# Mutating a minibinder against the arsenical resistance repressor ArsD

A surface that mixes exposed hydrocarbon with acidic side chains poses a chemical problem: a binder must cover the first without stranding the second away from water or a countercharge. The site considered here, formed by helices and loops of the Eubacterium arsenical resistance operon trans-acting repressor ArsD, was such a surface. All structures and binding outcomes below came from calculation rather than experiment.

Target sequence: MKHKNQITIFAPIGAVKETPEALQIAVTIHALKGAGVNIRLVNFTDSPQDYSENIAVEEVLLRDGPDVFPLTIVDGEVFQKKEYPHYGELLAWSAGVPQVL

Starting minibinder, 69 residues: SKAIDALQYWFLRRRVRRKLGVEPRNPEARRALARLNRAYERYMASGSPRDRARFLAANDETRAVLARN

Structure prediction before any mutation:
Amino acid sequence: MKHKNQITIFAPIGAVKETPEALQIAVTIHALKGAGVNIRLVNFTDSPQDYSENIAVEEVLLRDGPDVFPLTIVDGEVFQKKEYPHYGELLAWSAGVPQVL
Amino acid sequence: SKAIDALQYWFLRRRVRRKLGVEPRNPEARRALARLNRAYERYMASGSPRDRARFLAANDETRAVLARN
Repeated sequence: MKHKNQITIFAPIGAVKETPEALQIAVTIHALKGAGVNIRLVNFTDSPQDYSENIAVEEVLLRDGPDVFPLTIVDGEVFQKKEYPHYGELLAWSAGVPQVL
Repeated sequence: SKAIDALQYWFLRRRVRRKLGVEPRNPEARRALARLNRAYERYMASGSPRDRARFLAANDETRAVLARN
């Protein structure tokens, strides 16, 4: 079993951590890390450099404007915009299954 | 949020500098950048929805100029 693809999820700036959506993604990420998936969730308050130094974030903002979060990037490629992914999607992407847009 | 709008402005300015140089010779690009800088400064000072809309319009114009050059 190989989980080589790095998944980074960029939370919306100013996201409230207590919404059902935010709580659900935190639970999902915890479970995926337990399964060996290389995944992390970042937010702008704690790590603004993660946003400013990511080329994929730059390209999607320049292409689509600021309303693209939450944003999921897998090995430098945008896989999902405006929605948090579900467990099965993240697991599949971690194993290298191509996204279906 | 003003933070993500500032990030978008910074990315756009960096892209203009990278593609067209520190001082673009193209007059259309120079005018677009000047409008963008002015709109950004007003928006950062006021925070108003009206100034944000003007900033986003200037942002869109500058992106279009980059696509043409």

The starting design could not be placed reliably on ArsD. Each mutation was made in the binder, on the best design so far, and judged against that design.

## F11N

Following F11N, in helix 1, the complex was predicted to be less stable. A large aromatic ring gave way to a small polar amide, but neither version docked convincingly, so no particular contact could account for the decline.

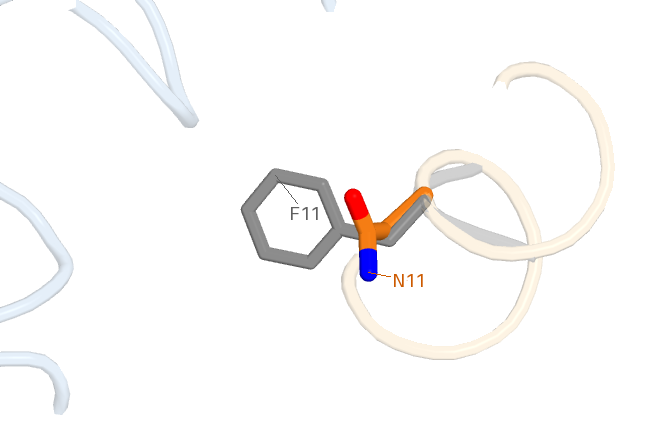
F11N, with the old binder laid onto the new pose, the old side chain gray and the new one orange; target residues, blue in these close-ups, are too distant to appear here. The close-ups each come from a single predicted structure, whose polar contacts are dashed; the text follows the consensus of the predictions, so the two can differ.

## L7D

With L7D installed, the design was predicted to be an inferior binder. Aspartate put a negative charge on helix 1, which might suit an acidic site poorly, although placement was uncertain both before and after.

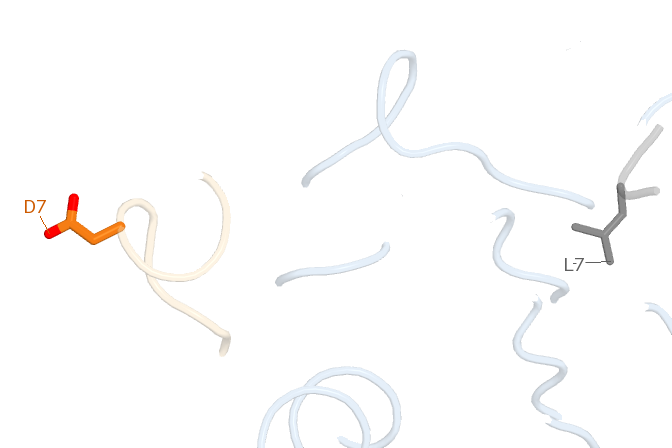
L7D, with the old binder laid onto the new pose and no target residue within drawing range.

## W10A

In the W10A variant, the binder's modelled hold on the target was stronger. The binder now adopted a credible pose, although A10 made no lasting contact with ArsD. The bulky tryptophan may have obstructed the approach of helix 1. W10A was carried forward.

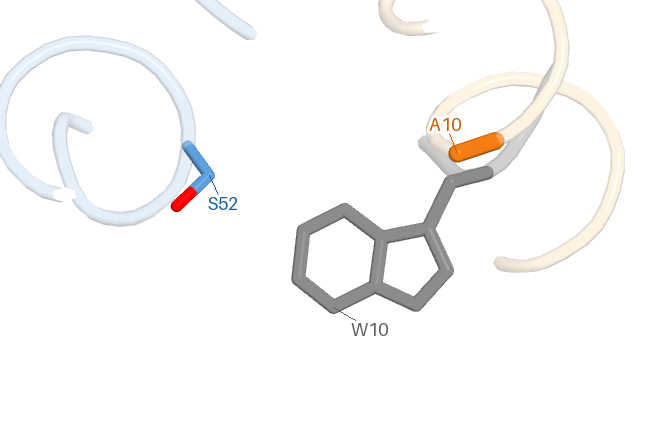
W10A beside target S52.

## R18I

The computed binding of the R18I variant was weaker than that of the best design so far. R18, in helix 1, had no persistent partner, yet isoleucine left the pose uncertain. Positive charge near the acidic site may have helped even without a fixed pairing.

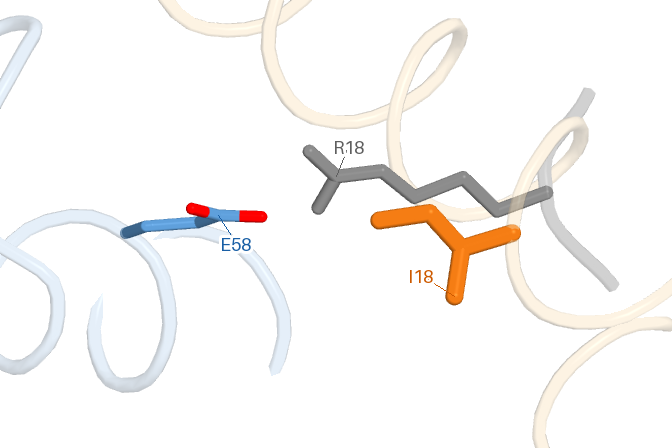
R18I beside target E58.

## Q8N

Following Q8N, the modelled complex was less stable. Q8, in helix 1, had hydrogen-bonded to the backbone of target L61 and rested against L61, G65 and P66. Asparagine kept the amide but was a methylene shorter, perhaps too short to reach this patch, and the pose became unreliable.

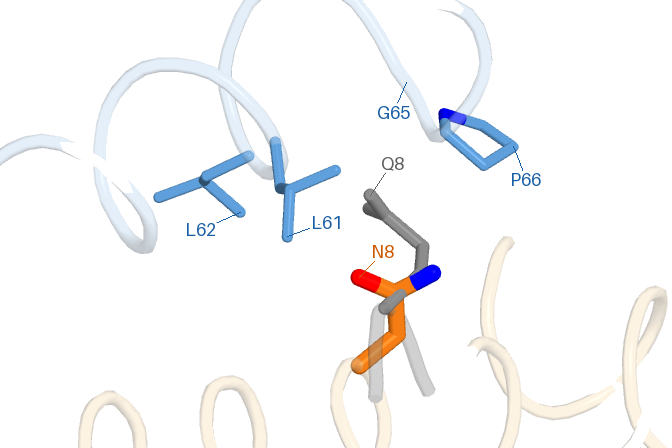
Q8N with target L61, L62, G65 and P66.

## L7P

L7P was predicted to make a far inferior binder. L7 had nestled against target Y51, S52 and L61, whereas the variant had no dependable pose. Proline offers less hydrophobic reach and lacks the backbone NH, so it probably distorted helix 1 as well as sacrificing packing.

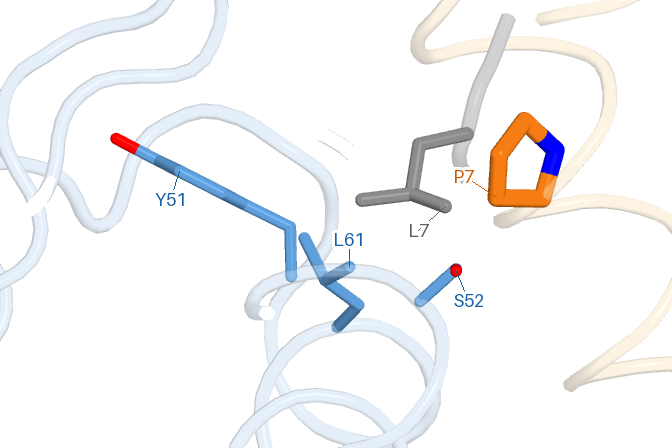
L7P with target Y51, S52 and L61.

## R15M

In the R15M variant, the predicted hold on ArsD was weaker. From helix 1, R15 had formed salt bridges with target E58 and E59 while lying against L62. Methionine retained a long flexible chain without the charge, and the loss of a clear pose suggested that hydrophobic contact alone was insufficient.

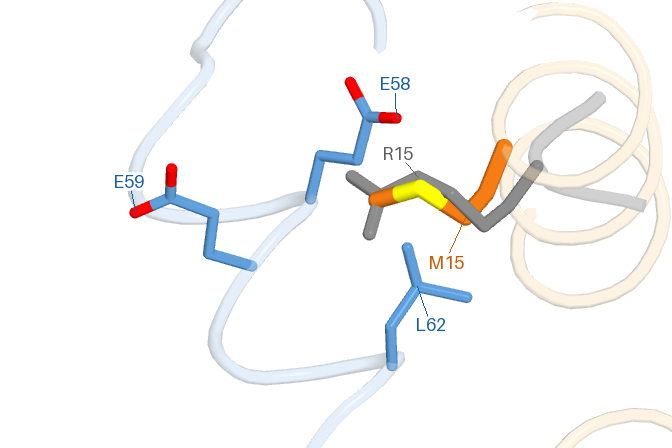
R15M with target E58, E59 and L62.

## I4F

For I4F, computed binding was weaker than that of the best design so far. I4, early in helix 1, had fitted among target I13, Y51, P66 and F69. Phenylalanine was also hydrophobic, but its broad, rigid ring may have been too large for this space, and docking became uncertain.

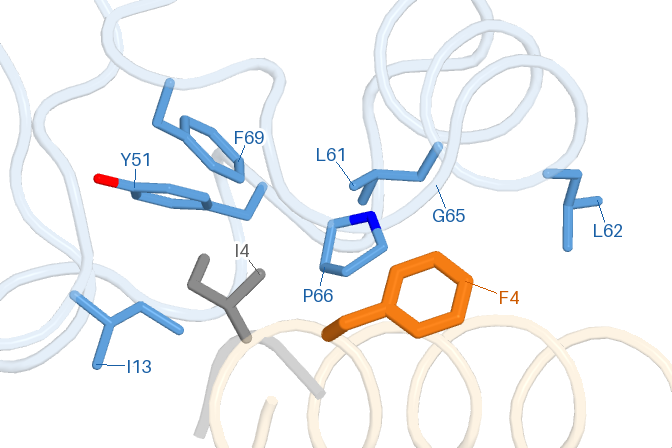
I4F among target residues including I13, Y51, P66 and F69.

## R63Y

Following R63Y, in helix 3, the complex was expected to be less stable. The binder's arginine had touched target L62 and hydrogen-bonded to the backbone of the target's own R63. Tyrosine gave no trustworthy pose, possibly because it could not reproduce that flexible, charged reach.

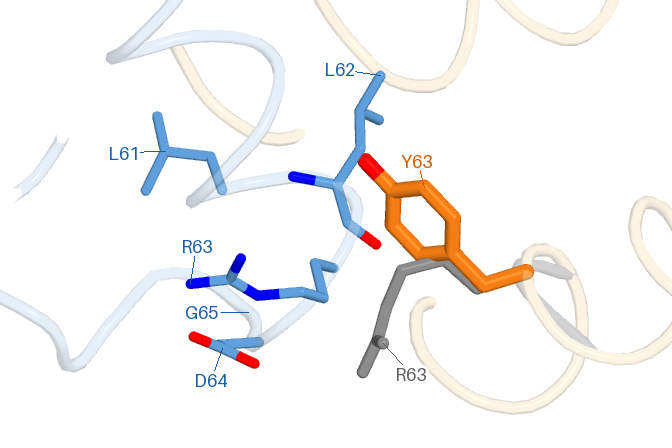
R63Y, with the variant laid onto the earlier pose, beside target L61, L62, R63, D64 and G65.

## Q8F

With Q8F installed, the design was predicted to be a superior binder. Phenylalanine gave up the hydrogen bond to the backbone of target L61, but kept the packing against L61, G65 and P66 and extended it to L62. Covering this nonpolar patch apparently mattered more than the polar bond. Q8F was retained alongside W10A.

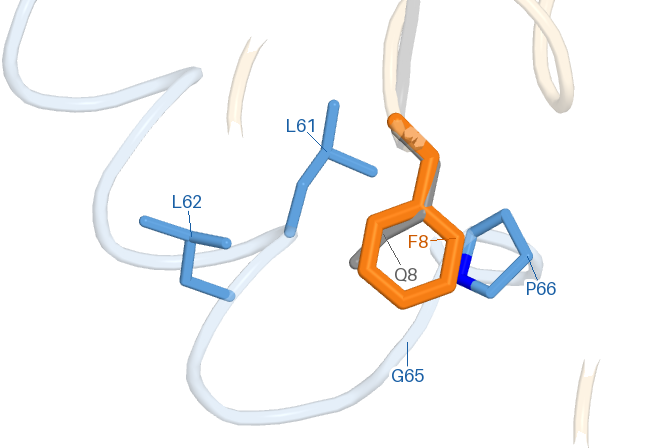
Q8F with target L61, L62, G65 and P66.

## L20F

In the L20F variant, the modelled hold was far weaker. Neither side chain at this helix 1 position engaged ArsD consistently. Elsewhere, however, binder I4 lost target F69, binder F11 lost target L62, and binder R52 lost its salt bridge to target D67. The larger ring may have disturbed the packing of the binder's own helices.

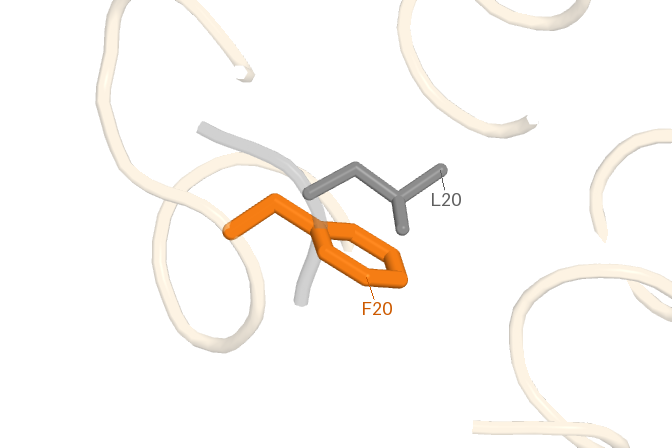
L20F, with no target residue near enough to be drawn.

## F8R

The predicted binding of the F8R variant was much weaker than that of the best design so far. F8 had covered target L61, L62, G65 and P66, and with arginine the binder no longer docked reliably. Despite the acids nearby, this patch seemed to offer a charged group little compensation for leaving water.

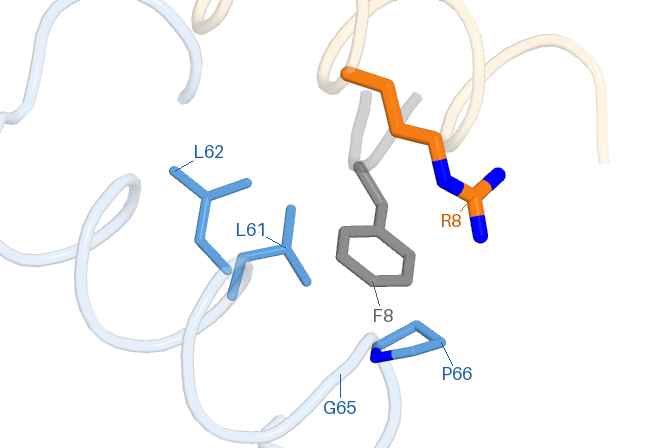
F8R with target L61, L62, G65 and P66.

## N59A

Following N59A, the computed complex was much more stable. Neither residue at this helix 3 position maintained contact with ArsD, so direct interactions did not explain the gain. Alanine favors helices more than asparagine does and may have steadied the fold. N59A joined W10A and Q8F.

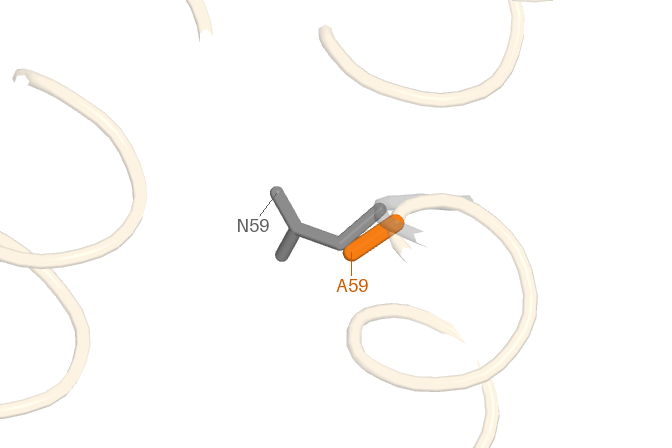
N59A, with no target residue close enough to appear.

## D5S

With D5S installed, the design was predicted to be a far inferior binder. D5, in helix 1, had sat near the like charge of target D67, so removing it might have been expected to help. Instead, serine found no stable partner, the binder shifted, and its A3 lost contact with target I13. The contacts left unclear why aspartate was preferred.

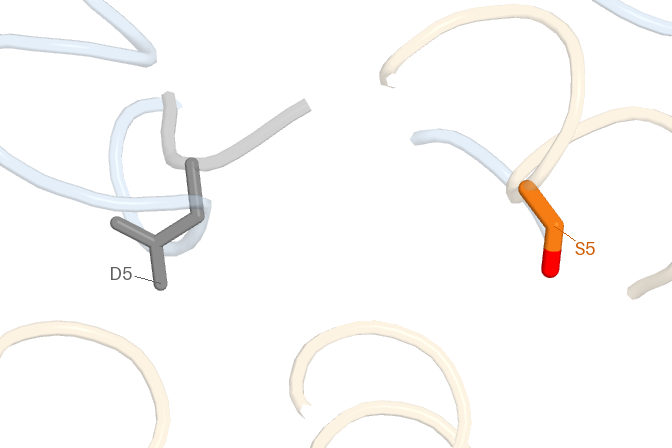
D5S, with the old binder laid onto the new pose and no target residue in range.

## F11W

In the F11W variant, the predicted hold was essentially unchanged. Tryptophan lay against the same target residues as phenylalanine: S52, V57, E58, L61 and L62. Binder R63 gained packing against target L62, while binder L7 lost target L61 and binder R18 lost its salt bridge to target E58. These changes may have offset one another, and F11 was kept.

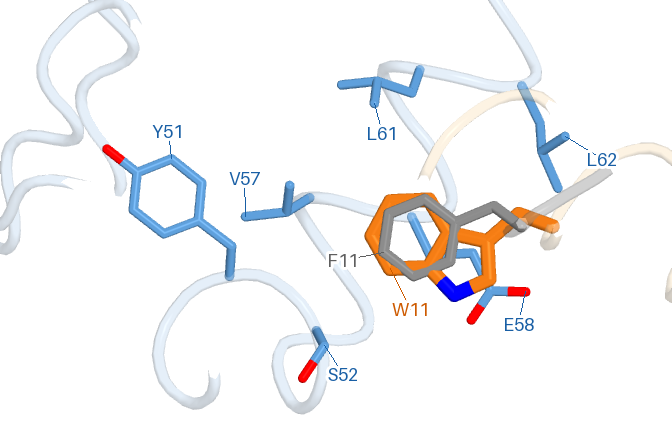
F11W with target Y51, S52, V57, E58, L61 and L62.

## F8R in the N59A background

With N59A present, the computed binding of the F8R variant was far weaker than that of the best design so far. F8 had rested on target L61, G65 and P66, and arginine again left the pose unresolved. The gain in helix 3 evidently could not make up for a charge on this patch.

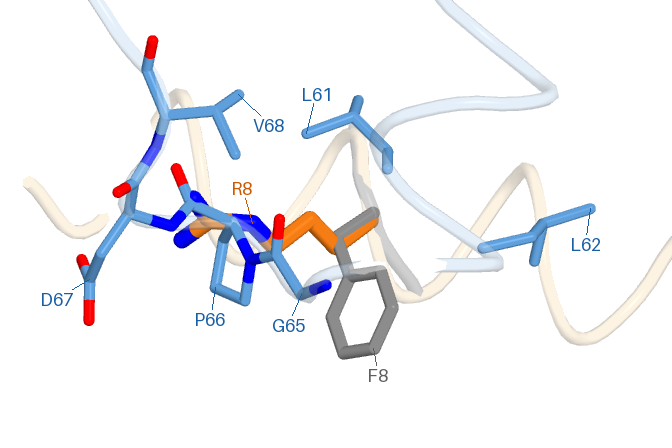
F8R, with the variant laid onto the earlier pose, beside target L61, L62, G65, P66, D67 and V68.

## R15T

Following R15T, the modelled complex was less stable. Threonine only grazed target E58 and L62, where arginine had paired with E58 and E59 and packed against L62. Together with R15M, this suggested a need for positive charge on a long side chain.

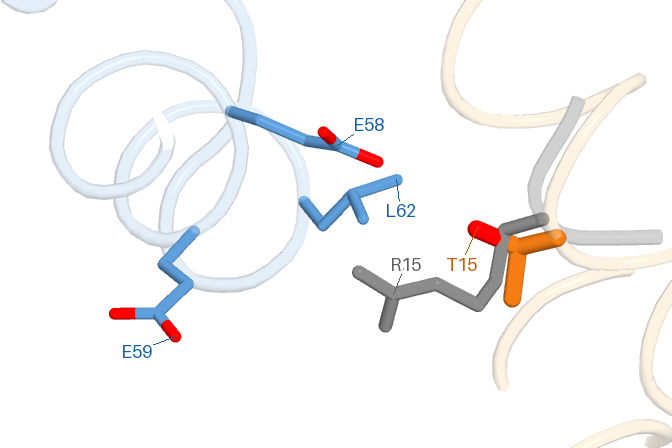
R15T with target E58, E59 and L62.

## F8K

F8K was predicted to yield a far inferior binder. The ring's contacts with target L61, G65 and P66 gave way to an uncertain pose. Like arginine, lysine ends in a charge that is costly to bury, and its flexible chain was probably a poor substitute for a flat nonpolar face.

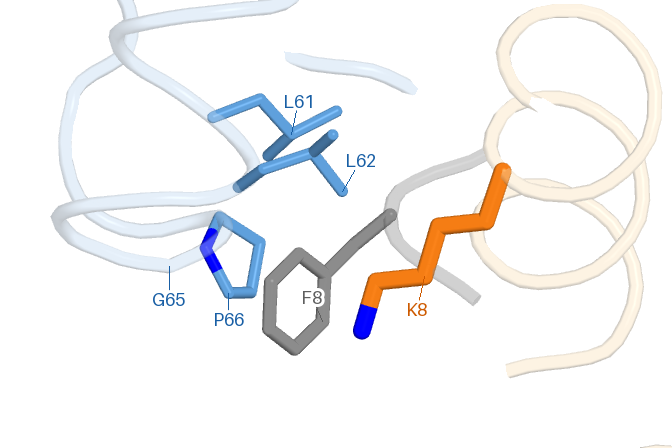
F8K with target L61, L62, G65 and P66.

## What the target wants from a binder

The best design overall combined Q8F, W10A and N59A. It was predicted to bind far better than the start, with a confidently modelled interface.

Its sequence: SKAIDALFYAFLRRRVRRKLGVEPRNPEARRALARLNRAYERYMASGSPRDRARFLAAADETRAVLARN

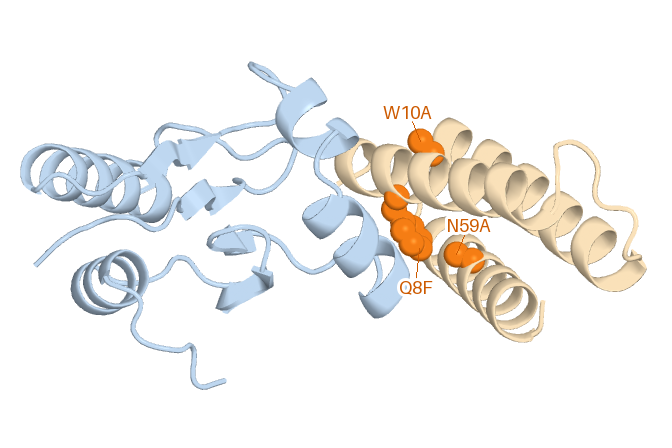
The whole final complex, with the target pale blue, the binder pale orange and the side chains differing from the start shown as orange spheres.

The predictions favored a hydrophobic face on binder helix 1. Position 4 suited a branched aliphatic residue against target I13, P66 and F69, and position 7 suited leucine against Y51, S52 and L61. Position 8 preferred an aromatic ring over target L61, G65 and P66, while position 11 accepted phenylalanine or tryptophan over S52, V57, E58, L61 and L62.

Arginines bordered this face. Binder R15 paired with target E58 and E59, and binder R14 and R18 also reached E58. From helix 3, R52 paired with target D67, L56 rested on P66, and R63 hydrogen-bonded to the backbone of L62. Of these, only positions 15, 18 and 63 were varied, and each favored arginine over the uncharged replacements tried.

The predictions disfavored charge or a short amide at binder position 8, proline or aspartate at 7, asparagine at 11, and phenylalanine at 4 or 20. They also favored alanine at 10 and 59 and keeping aspartate at 5, preferences that a reading of the interface contacts alone would have missed.